# A helical minibinder at the surface of an amidohydrolase

The target is an amidohydrolase from an unclassified Leptolyngbya: MPVLIMISGIFFIHNFPKDSIPVLDLRDCIVLEGPELIPHRCSRFVVEGDVVQRMDLQEPCGAIAHGSLVIMPGMYNSHTHMGDSCLPDGATDTGGYLKVGLPADLVVLNFHQPHLRASQHILASILTRVTPADVLLTLRQGTVLYQAEEFGMN

The starting binder is a 91-residue minibinder: HLRRRVREVLERLEAADVDEMSLEEIQALLAEAFAVVREVHRETKSLPRRLMARVAIIFAGIVSESKKRGEPPSPEFMEYALSEVYAVLSQ

Computed backbone of the complex, before any changes:
Amino acid sequence: MPVLIMISGIFFIHNFPKDSIPVLDLRDCIVLEGPELIPHRCSRFVVEGDVVQRMDLQEPCGAIAHGSLVIMPGMYNSHTHMGDSCLPDGATDTGGYLKVGLPADLVVLNFHQPHLRASQHILASILTRVTPADVLLTLRQGTVLYQAEEFGMN
Amino acid sequence: HLRRRVREVLERLEAADVDEMSLEEIQALLAEAFAVVREVHRETKSLPRRLMARVAIIFAGIVSESKKRGEPPSPEFMEYALSEVYAVLSQ
């Protein structure tokens, strides 16, 4: 949570955007990163305002922990043509995936062991087993489209 | 031949304006993409990972949209998607 500075009963927000309270602030989750949705353990994932502000990825993981929160891009993306291959070598691909500074279009999934067998083929597990009950949060440009009651962002 | 099919369907998925498409239109496009994934796997024993990733993004999107709208994807589409991916997973 951002720190509010209070002087004489007036709040001062030093150099923070107007939306200084994060829309999403998760620790120890799995992020499906890049155009091939490679799973990475993520120690801190933050959405502030309309963009992904922080995404502290660790090395790619081969297995998704039972009951992990999994973050993947949402379907409301910029077309790849709007920012595709005009980037320099080594630059990331176009929109439609998660990256710091890009619009926060994402879905948070709750991976339960009984029906999500994500350890080896995460994309296949998504395509064969994800149901509406597995969706915890949907964001479009940082705006909450859906939030499950059991998922407290406070 | 297969490379061209993968490229073509991937471009259609990436260019799709899902805000302007009906759920039926999105499902039809996904069904076509699933058919291509299955064909690539049948011929090469590999998975076209970028295509599958884009399919998964849109699939999860229409599932999540059903939470907001109270309407799930059609049972016919879900059965089709399951059968196509099962053919790939039954390794």
């Amino acid at each position: 949570m951002p720190v509010l500075i209070m002087i004489s009963g007036i709040f001062f927000i030093h150099n923070f955007p107007k939306d200084s309270i994060p829309v999403l602030d998760l620790r120890d989750c799995i992020v499906l990163e890049g155009p091939e949705l490679i799973p990475h353990r993520c120690s801190r994932f933050v959405v502030e305002g309309d963009v992904v502000q922080r995404m502290d990825l660790q090395e790619p993981c081969g297995a998704i922990a039972h009951g992990s929160l999994v973050i993947m891009p949402g379907m409301y993306n910029s077309h790849t043509h709007m920012g595709d291959s005009c980037l320099p070598d080594g630059a990331t691909d176009t929109g439609g995936y998660l990256k710091v500074g890009l619009p926060a279009d994402l879905v948070v999934l709750n991976f339960h062991q009984p029906h999500l067998r994500a350890s080896q083929h995460i994309l296949a597990s998504i395509l064969t087993r994800v149901t509406p009950a597995d969706v915890l949060l949907t964001l479009r440009q940082g705006t909450v489209l859906y939030q499950a009651e059991e998922f407290g962002m406070n | 031949h297969l490379r061209r099919r993968v490229r073509e369907v991937l471009e259609r998925l990436e260019a799709a304006d899902v805000d302007e498409m009906s759920l039926e239109e999105i499902q039809a496009l996904l069904a076509e993409a699933f058919a291509v994934v299955r064909e690539v796997h049948r011929e090469t024993k590999s998975l076209p990972r970028r295509l599958m990733a884009r399919v998964a993004i849109i699939f999860a999107g229409i599932v999540s949209e059903s939470k907001k709208r109270g309407e799930p994807p059609s049972p016919e589409f879900m059965e089709y998607a399951l059968s196509e991916v099962y053919a790939v997973l039954s390794q």

The site is largely hydrophobic. Binder helix 3 lies across target E36, L37, M72, M75, L123, L127 and P132, while helices 2 and 4 also meet the target helix carrying L127. Each candidate makes one swap in the baseline, the best binder so far. All structures and outcomes here are computed rather than measured, with each predicted complex judged at its interface.

## 1. R to Q at position 49

Swapping R for Q at position 49, in helix 3, is predicted to benefit binding. Both residues rest against target E36 and hydrogen-bond to its backbone, so local contacts do not explain the gain. The binder shifts, bringing its R38 to target L127 and T128 and its K68 to target Y146, while its V18 and D19 leave target Y76. This reseating may be the advantage. Q49 joins the baseline.

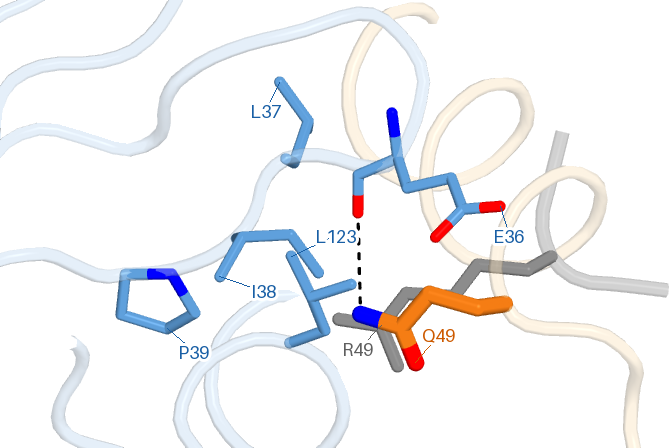
R (gray) to Q (orange) at binder position 49, with target E36, L37 and L123 in blue. Here and below, any dashes link polar atoms that lie close in one sampled model; a bond that most other predictions lack is treated as absent in the text.

## 2. I to M at position 57

According to the model, I to M at position 57 likely diminishes binding greatly. The isoleucine, in helix 3, nestles among target L37, M72, P73 and M75; with methionine, the binder cannot be placed reliably. Both are hydrophobic, which suggests that this patch needs a compact, branched shape. I57 stays.

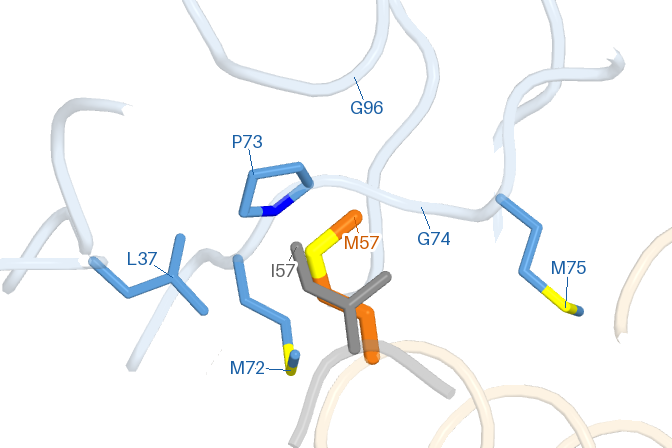
I to M at position 57, with target L37, M72, P73 and M75.

## 3. F to K at position 59

With K replacing F at position 59, the binder is predicted to outperform the baseline. The phenylalanine, in helix 3, lies against target I126 and L127. Lysine keeps those contacts and adds hydrogen bonds to the backbone of target I126, L127 and V130. Carbonyl oxygens often lack partners where a helix ends, and the ammonium group plausibly caps them here. K59 is carried forward with Q49.

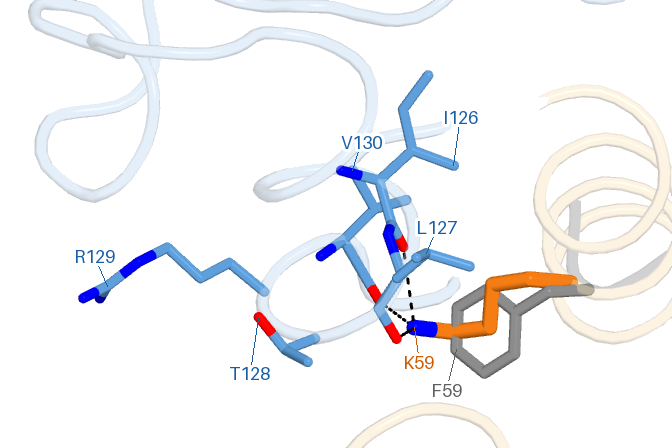
F to K at position 59, with target I126, L127 and V130.

## 4. A to K at position 56

For predicted binding, A to K at position 56 is highly detrimental. The alanine, in helix 3, only grazes target L37, M72, L123, I126 and L127. In a different binding pose, the new lysine bonds to the backbone of target I126, L127 and V130, the site binder K59 holds in the baseline. A long, charged chain probably cannot fit the original hydrophobic space. A56 stays.

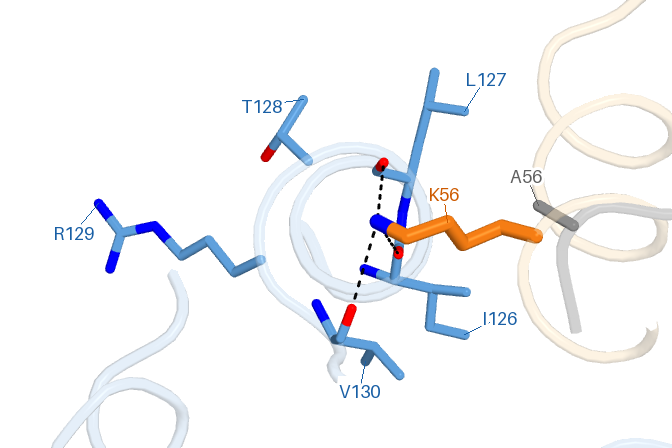
A to K at position 56, with the old binder laid onto the new pose beside target I126, L127 and V130.

## 5. V to M at position 37

The model indicates that V to M at position 37 likely weakens binding sharply. Valine, in helix 2, sits against target L127, whereas methionine hardly engages it despite its greater length. Binder E65 gains a hydrogen bond to target Y76, but this apparently cannot offset the looser fit. V37 is kept.

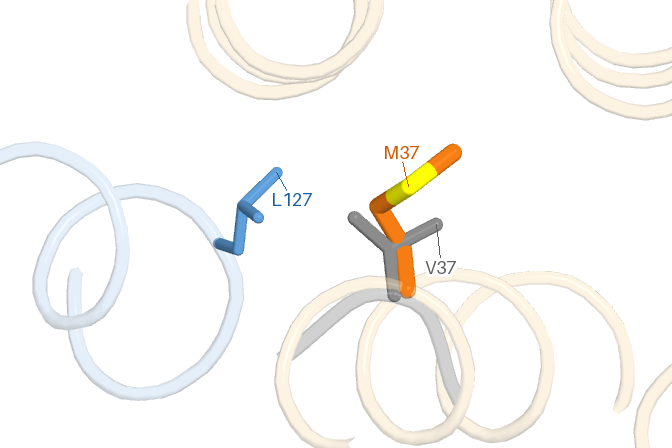
V to M at position 37, with target L127.

## 6. A to L at position 53

With L in place of A at position 53, the binder falls far below the baseline in the prediction. The alanine, in helix 3, fits against target E36 and L37, and the leucine candidate yields no dependable binding arrangement. There is probably room for a methyl group and little more. A53 stays.

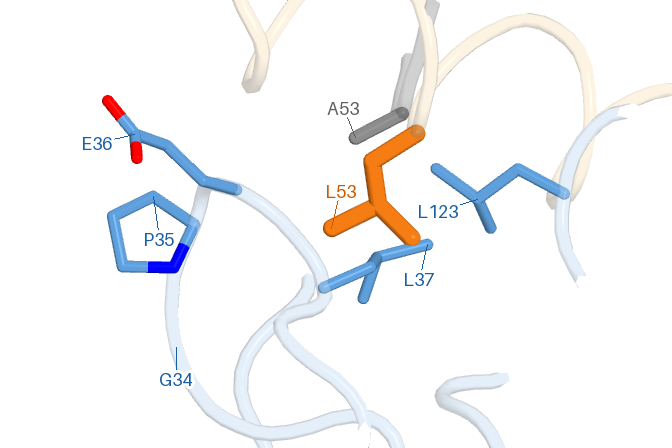
A to L at position 53, with the candidate laid onto the earlier pose beside target P35, E36 and L37.

## 7. E to L at position 76

For binding to the target, E to L at position 76 is predicted to be neutral. The glutamate, in helix 4, merely brushes target M82, and leucine finds no lasting partner. Added hydrophobicity seems to offer little without a surface to bury it against. The baseline is unchanged.

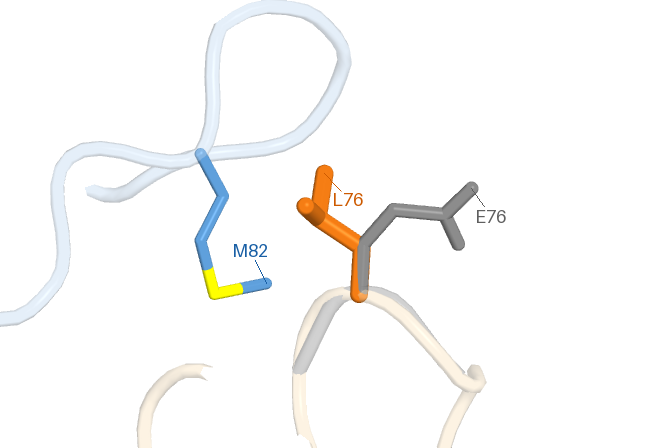
E to L at position 76, with target M82.

## 8. K to Y at position 59

By the model's account, K to Y at position 59 likely reduces binding severely. Tyrosine still touches target I126 and bonds to the backbone of V130, but loses the backbone bonds to I126 and L127. A neutral hydroxyl on a rigid ring appears to be a poor substitute for ammonium at this helix end. K59 remains.

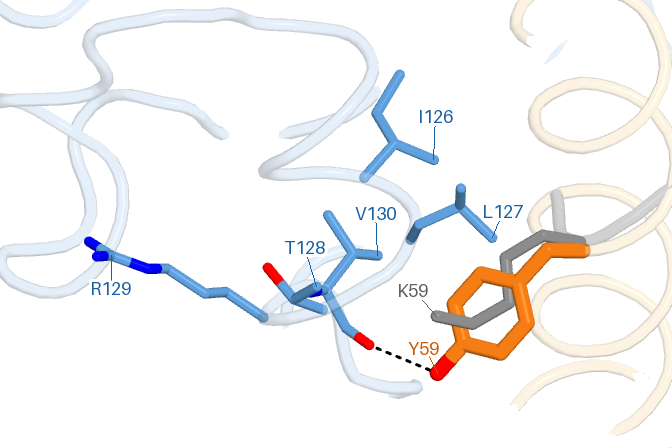
K to Y at position 59, with target I126, L127 and V130.

## 9. K to N at position 67

With N replacing K at position 67, the binder is expected to underperform the baseline by a wide margin. The lysine, in helix 3, stretches along target P132, V135 and Y146. Asparagine loses V135 but bonds to the backbone of P132, and binder S64 gains a hydrogen bond to target T138. Packing also thins elsewhere, suggesting that the new bonds cannot replace the fit of lysine's long hydrocarbon stem. K67 stays.

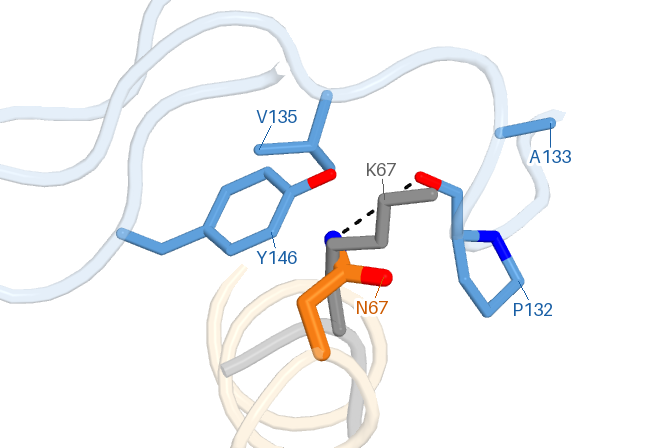
K to N at position 67, with target P132, V135 and Y146.

## 10. R to Q at position 50

The swap of R to Q at position 50 is neutral for computed binding. Arginine, in helix 3, leans on target P35; glutamine preserves that contact and also touches target E36. The positive charge therefore seems dispensable beside this loop. The baseline keeps R50.

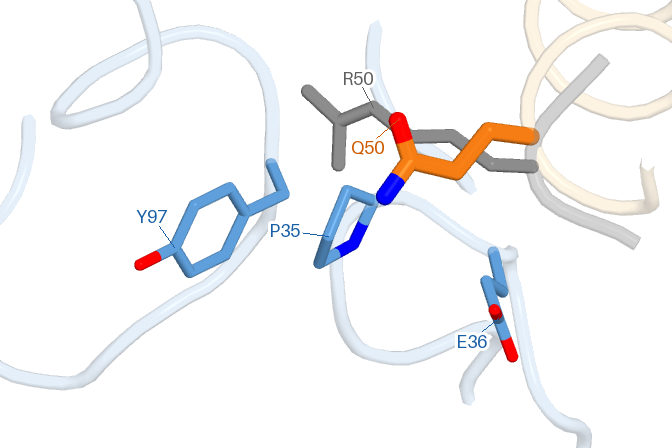
R to Q at position 50, with target P35 and E36.

## 11. E to Y at position 65

From what the model says, E to Y at position 65 likely diminishes binding greatly. In the current pose, neither side chain at this helix 3 position holds a steady contact with the target, so the contacts leave the loss unexplained. E65 is retained.

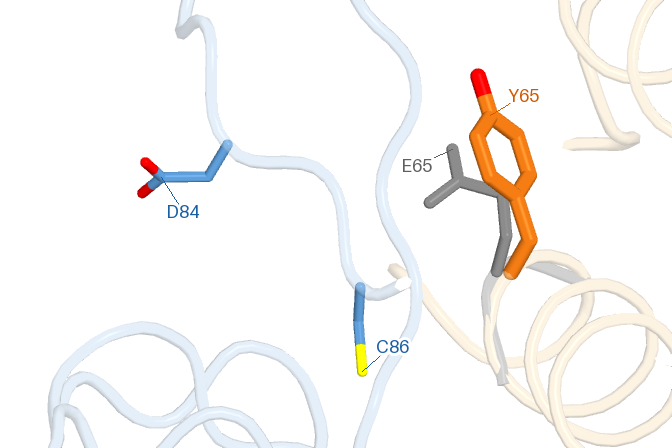
E to Y at position 65, with target D84 and C86.

## 12. R to K at position 54

With K in place of R at position 54, the binder roughly matches the baseline in predicted binding. The arginine, in helix 3, only skims target T92, and lysine makes no persistent contact. The swap conserves charge and flexibility, and presumably disturbs little. R54 stays.

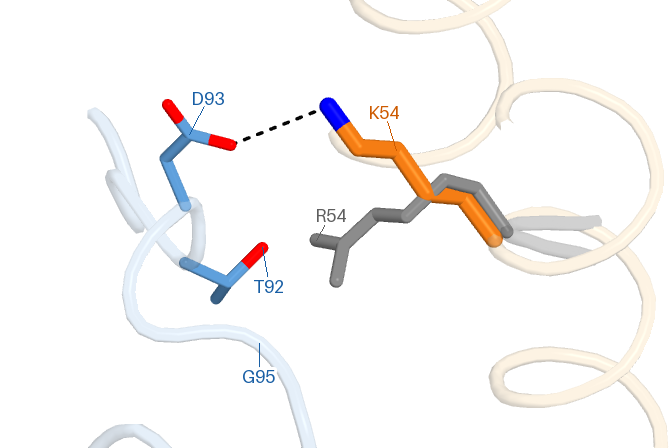
R to K at position 54, with target T92, D93 and G95.

## 13. H to Y at position 41

For modelled binding, H to Y at position 41 is strongly detrimental. The histidine, in helix 2, both touches and hydrogen-bonds to target H121. Tyrosine loses the bond and most of the contact, while binder F34 and R38 part from target L127 and A124, respectively. The larger ring may unseat this side of the helix. H41 is kept.

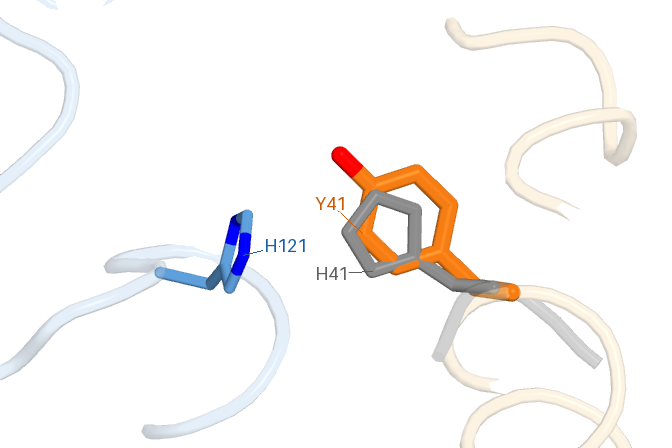
H to Y at position 41, with target H121.

## 14. R to D at position 50

The model suggests that R to D at position 50 likely diminishes binding. Where arginine rests on target P35, aspartate scarcely reaches P35 or E36. Since neutral glutamine is tolerated, the probable causes are shorter reach and a negative charge near target E36. R50 remains.

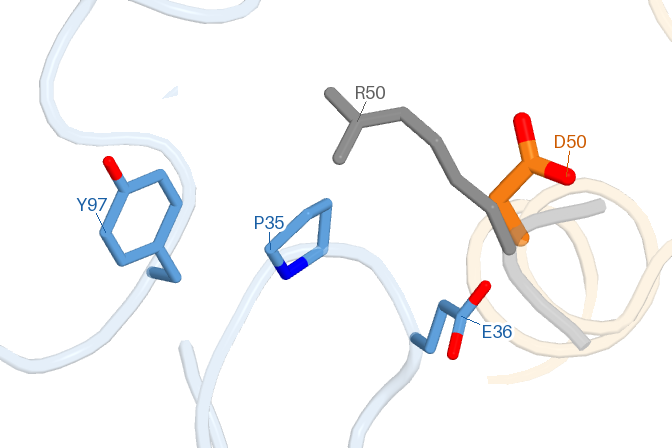
R to D at position 50, with target P35 and E36.

## 15. R to F at position 54

With F replacing R at position 54, the binder is predicted to trail far behind the baseline. Unlike the lightly engaged arginine, the ring settles against target M82 and C86. The binder shifts and gains other contacts, but its F34 and V37 leave target L127 and its R38 leaves target A124. The new hydrophobic contact seems to draw it away from a better seat. R54 stays.

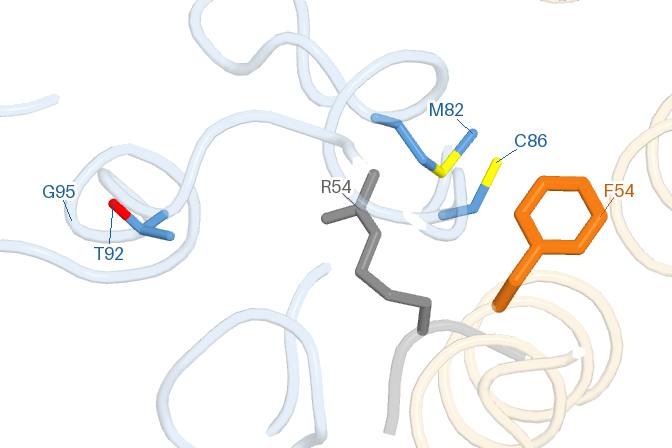
R to F at position 54, with target M82, C86 and T92.

## 16. R to M at position 38

For binding to the target, R to M at position 38 is predicted to be detrimental. Arginine, in helix 2, lies along target A124 and T128. Methionine keeps both and adds target L127, but binder F34 and V37 lose their hold on that leucine. Its gain appears to come at its neighbors' expense. R38 is retained.

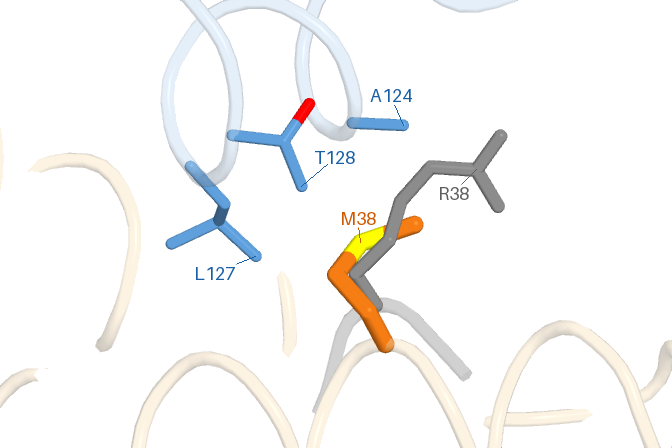
R to M at position 38, with target A124, L127 and T128.

## 17. A to G at position 35

According to the model, A to G at position 35 likely has little effect on binding. Either residue makes only glancing contact from helix 2 to target T128, so the methyl group seems to contribute little. The baseline is unchanged.

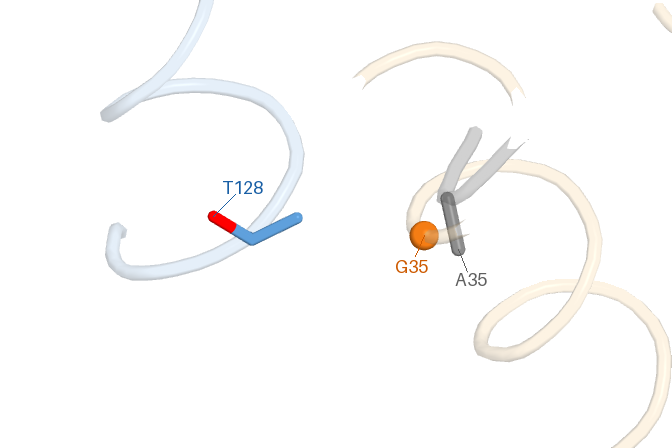
A to G at position 35, with target T128.

## 18. K to L at position 59

With L in place of K at position 59, the binder greatly underperforms the baseline in the prediction. Leucine still touches target L127, but the backbone bonds to target I126, L127 and V130 vanish and the pose shifts. Together with phenylalanine and tyrosine, this points to lysine's charged, hydrogen-bonding tip as its advantage. K59 stays.

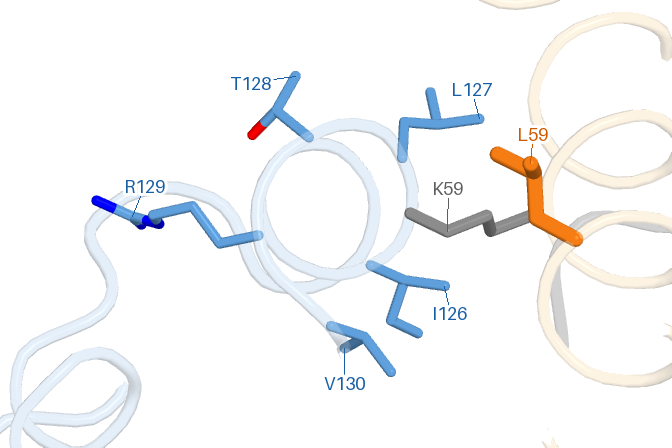
K to L at position 59, with target I126, L127 and V130.

## What this target wants

The best design carries R to Q at position 49 and F to K at position 59: HLRRRVREVLERLEAADVDEMSLEEIQALLAEAFAVVREVHRETKSLPQRLMARVAIIKAGIVSESKKRGEPPSPEFMEYALSEVYAVLSQ

Its interface is modelled with confidence, and its predicted binding is far better than the starting binder's.

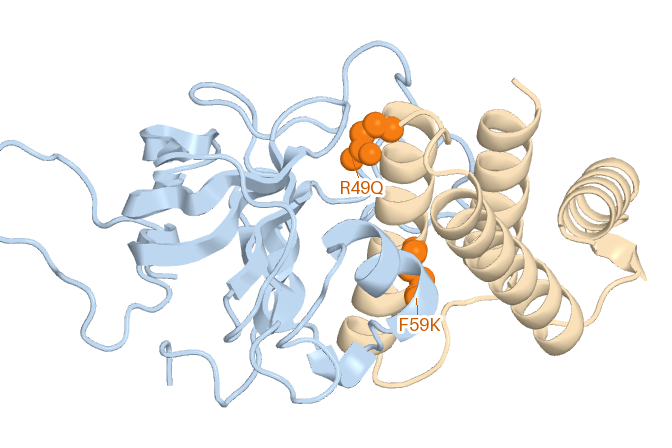
The final complex, with the target pale blue, the binder pale orange and the changed side chains Q49 and K59 as orange spheres.

The predictions favor an interface carried by binder helix 3. Position 59 wants lysine, bonding to the backbone of target I126, L127 and V130, over an aromatic or aliphatic residue. Position 57 prefers isoleucine to methionine against target L37, P73 and M75, and positions 53 and 56 favor small alanines. Glutamine does better than arginine at 49, while a long lysine at 67 spans target P132, V135 and Y146. Helix 2 adds support, with F34 and V37 on target L127, R38 on target A124 and T128, and H41 bonded to target H121.

The predictions disfavor bulkier residues at binder positions 37, 41, 53 and 56, a shorter one at 67, methionine at 38, aspartate at 50, and the aromatic swaps at 54 and 65. The swaps at 35 and 76 are tolerated without gain, as are glutamine at 50 and lysine at 54. A new contact is not enough in itself: the favored design satisfies the target's exposed backbone while preserving close packing around target L127.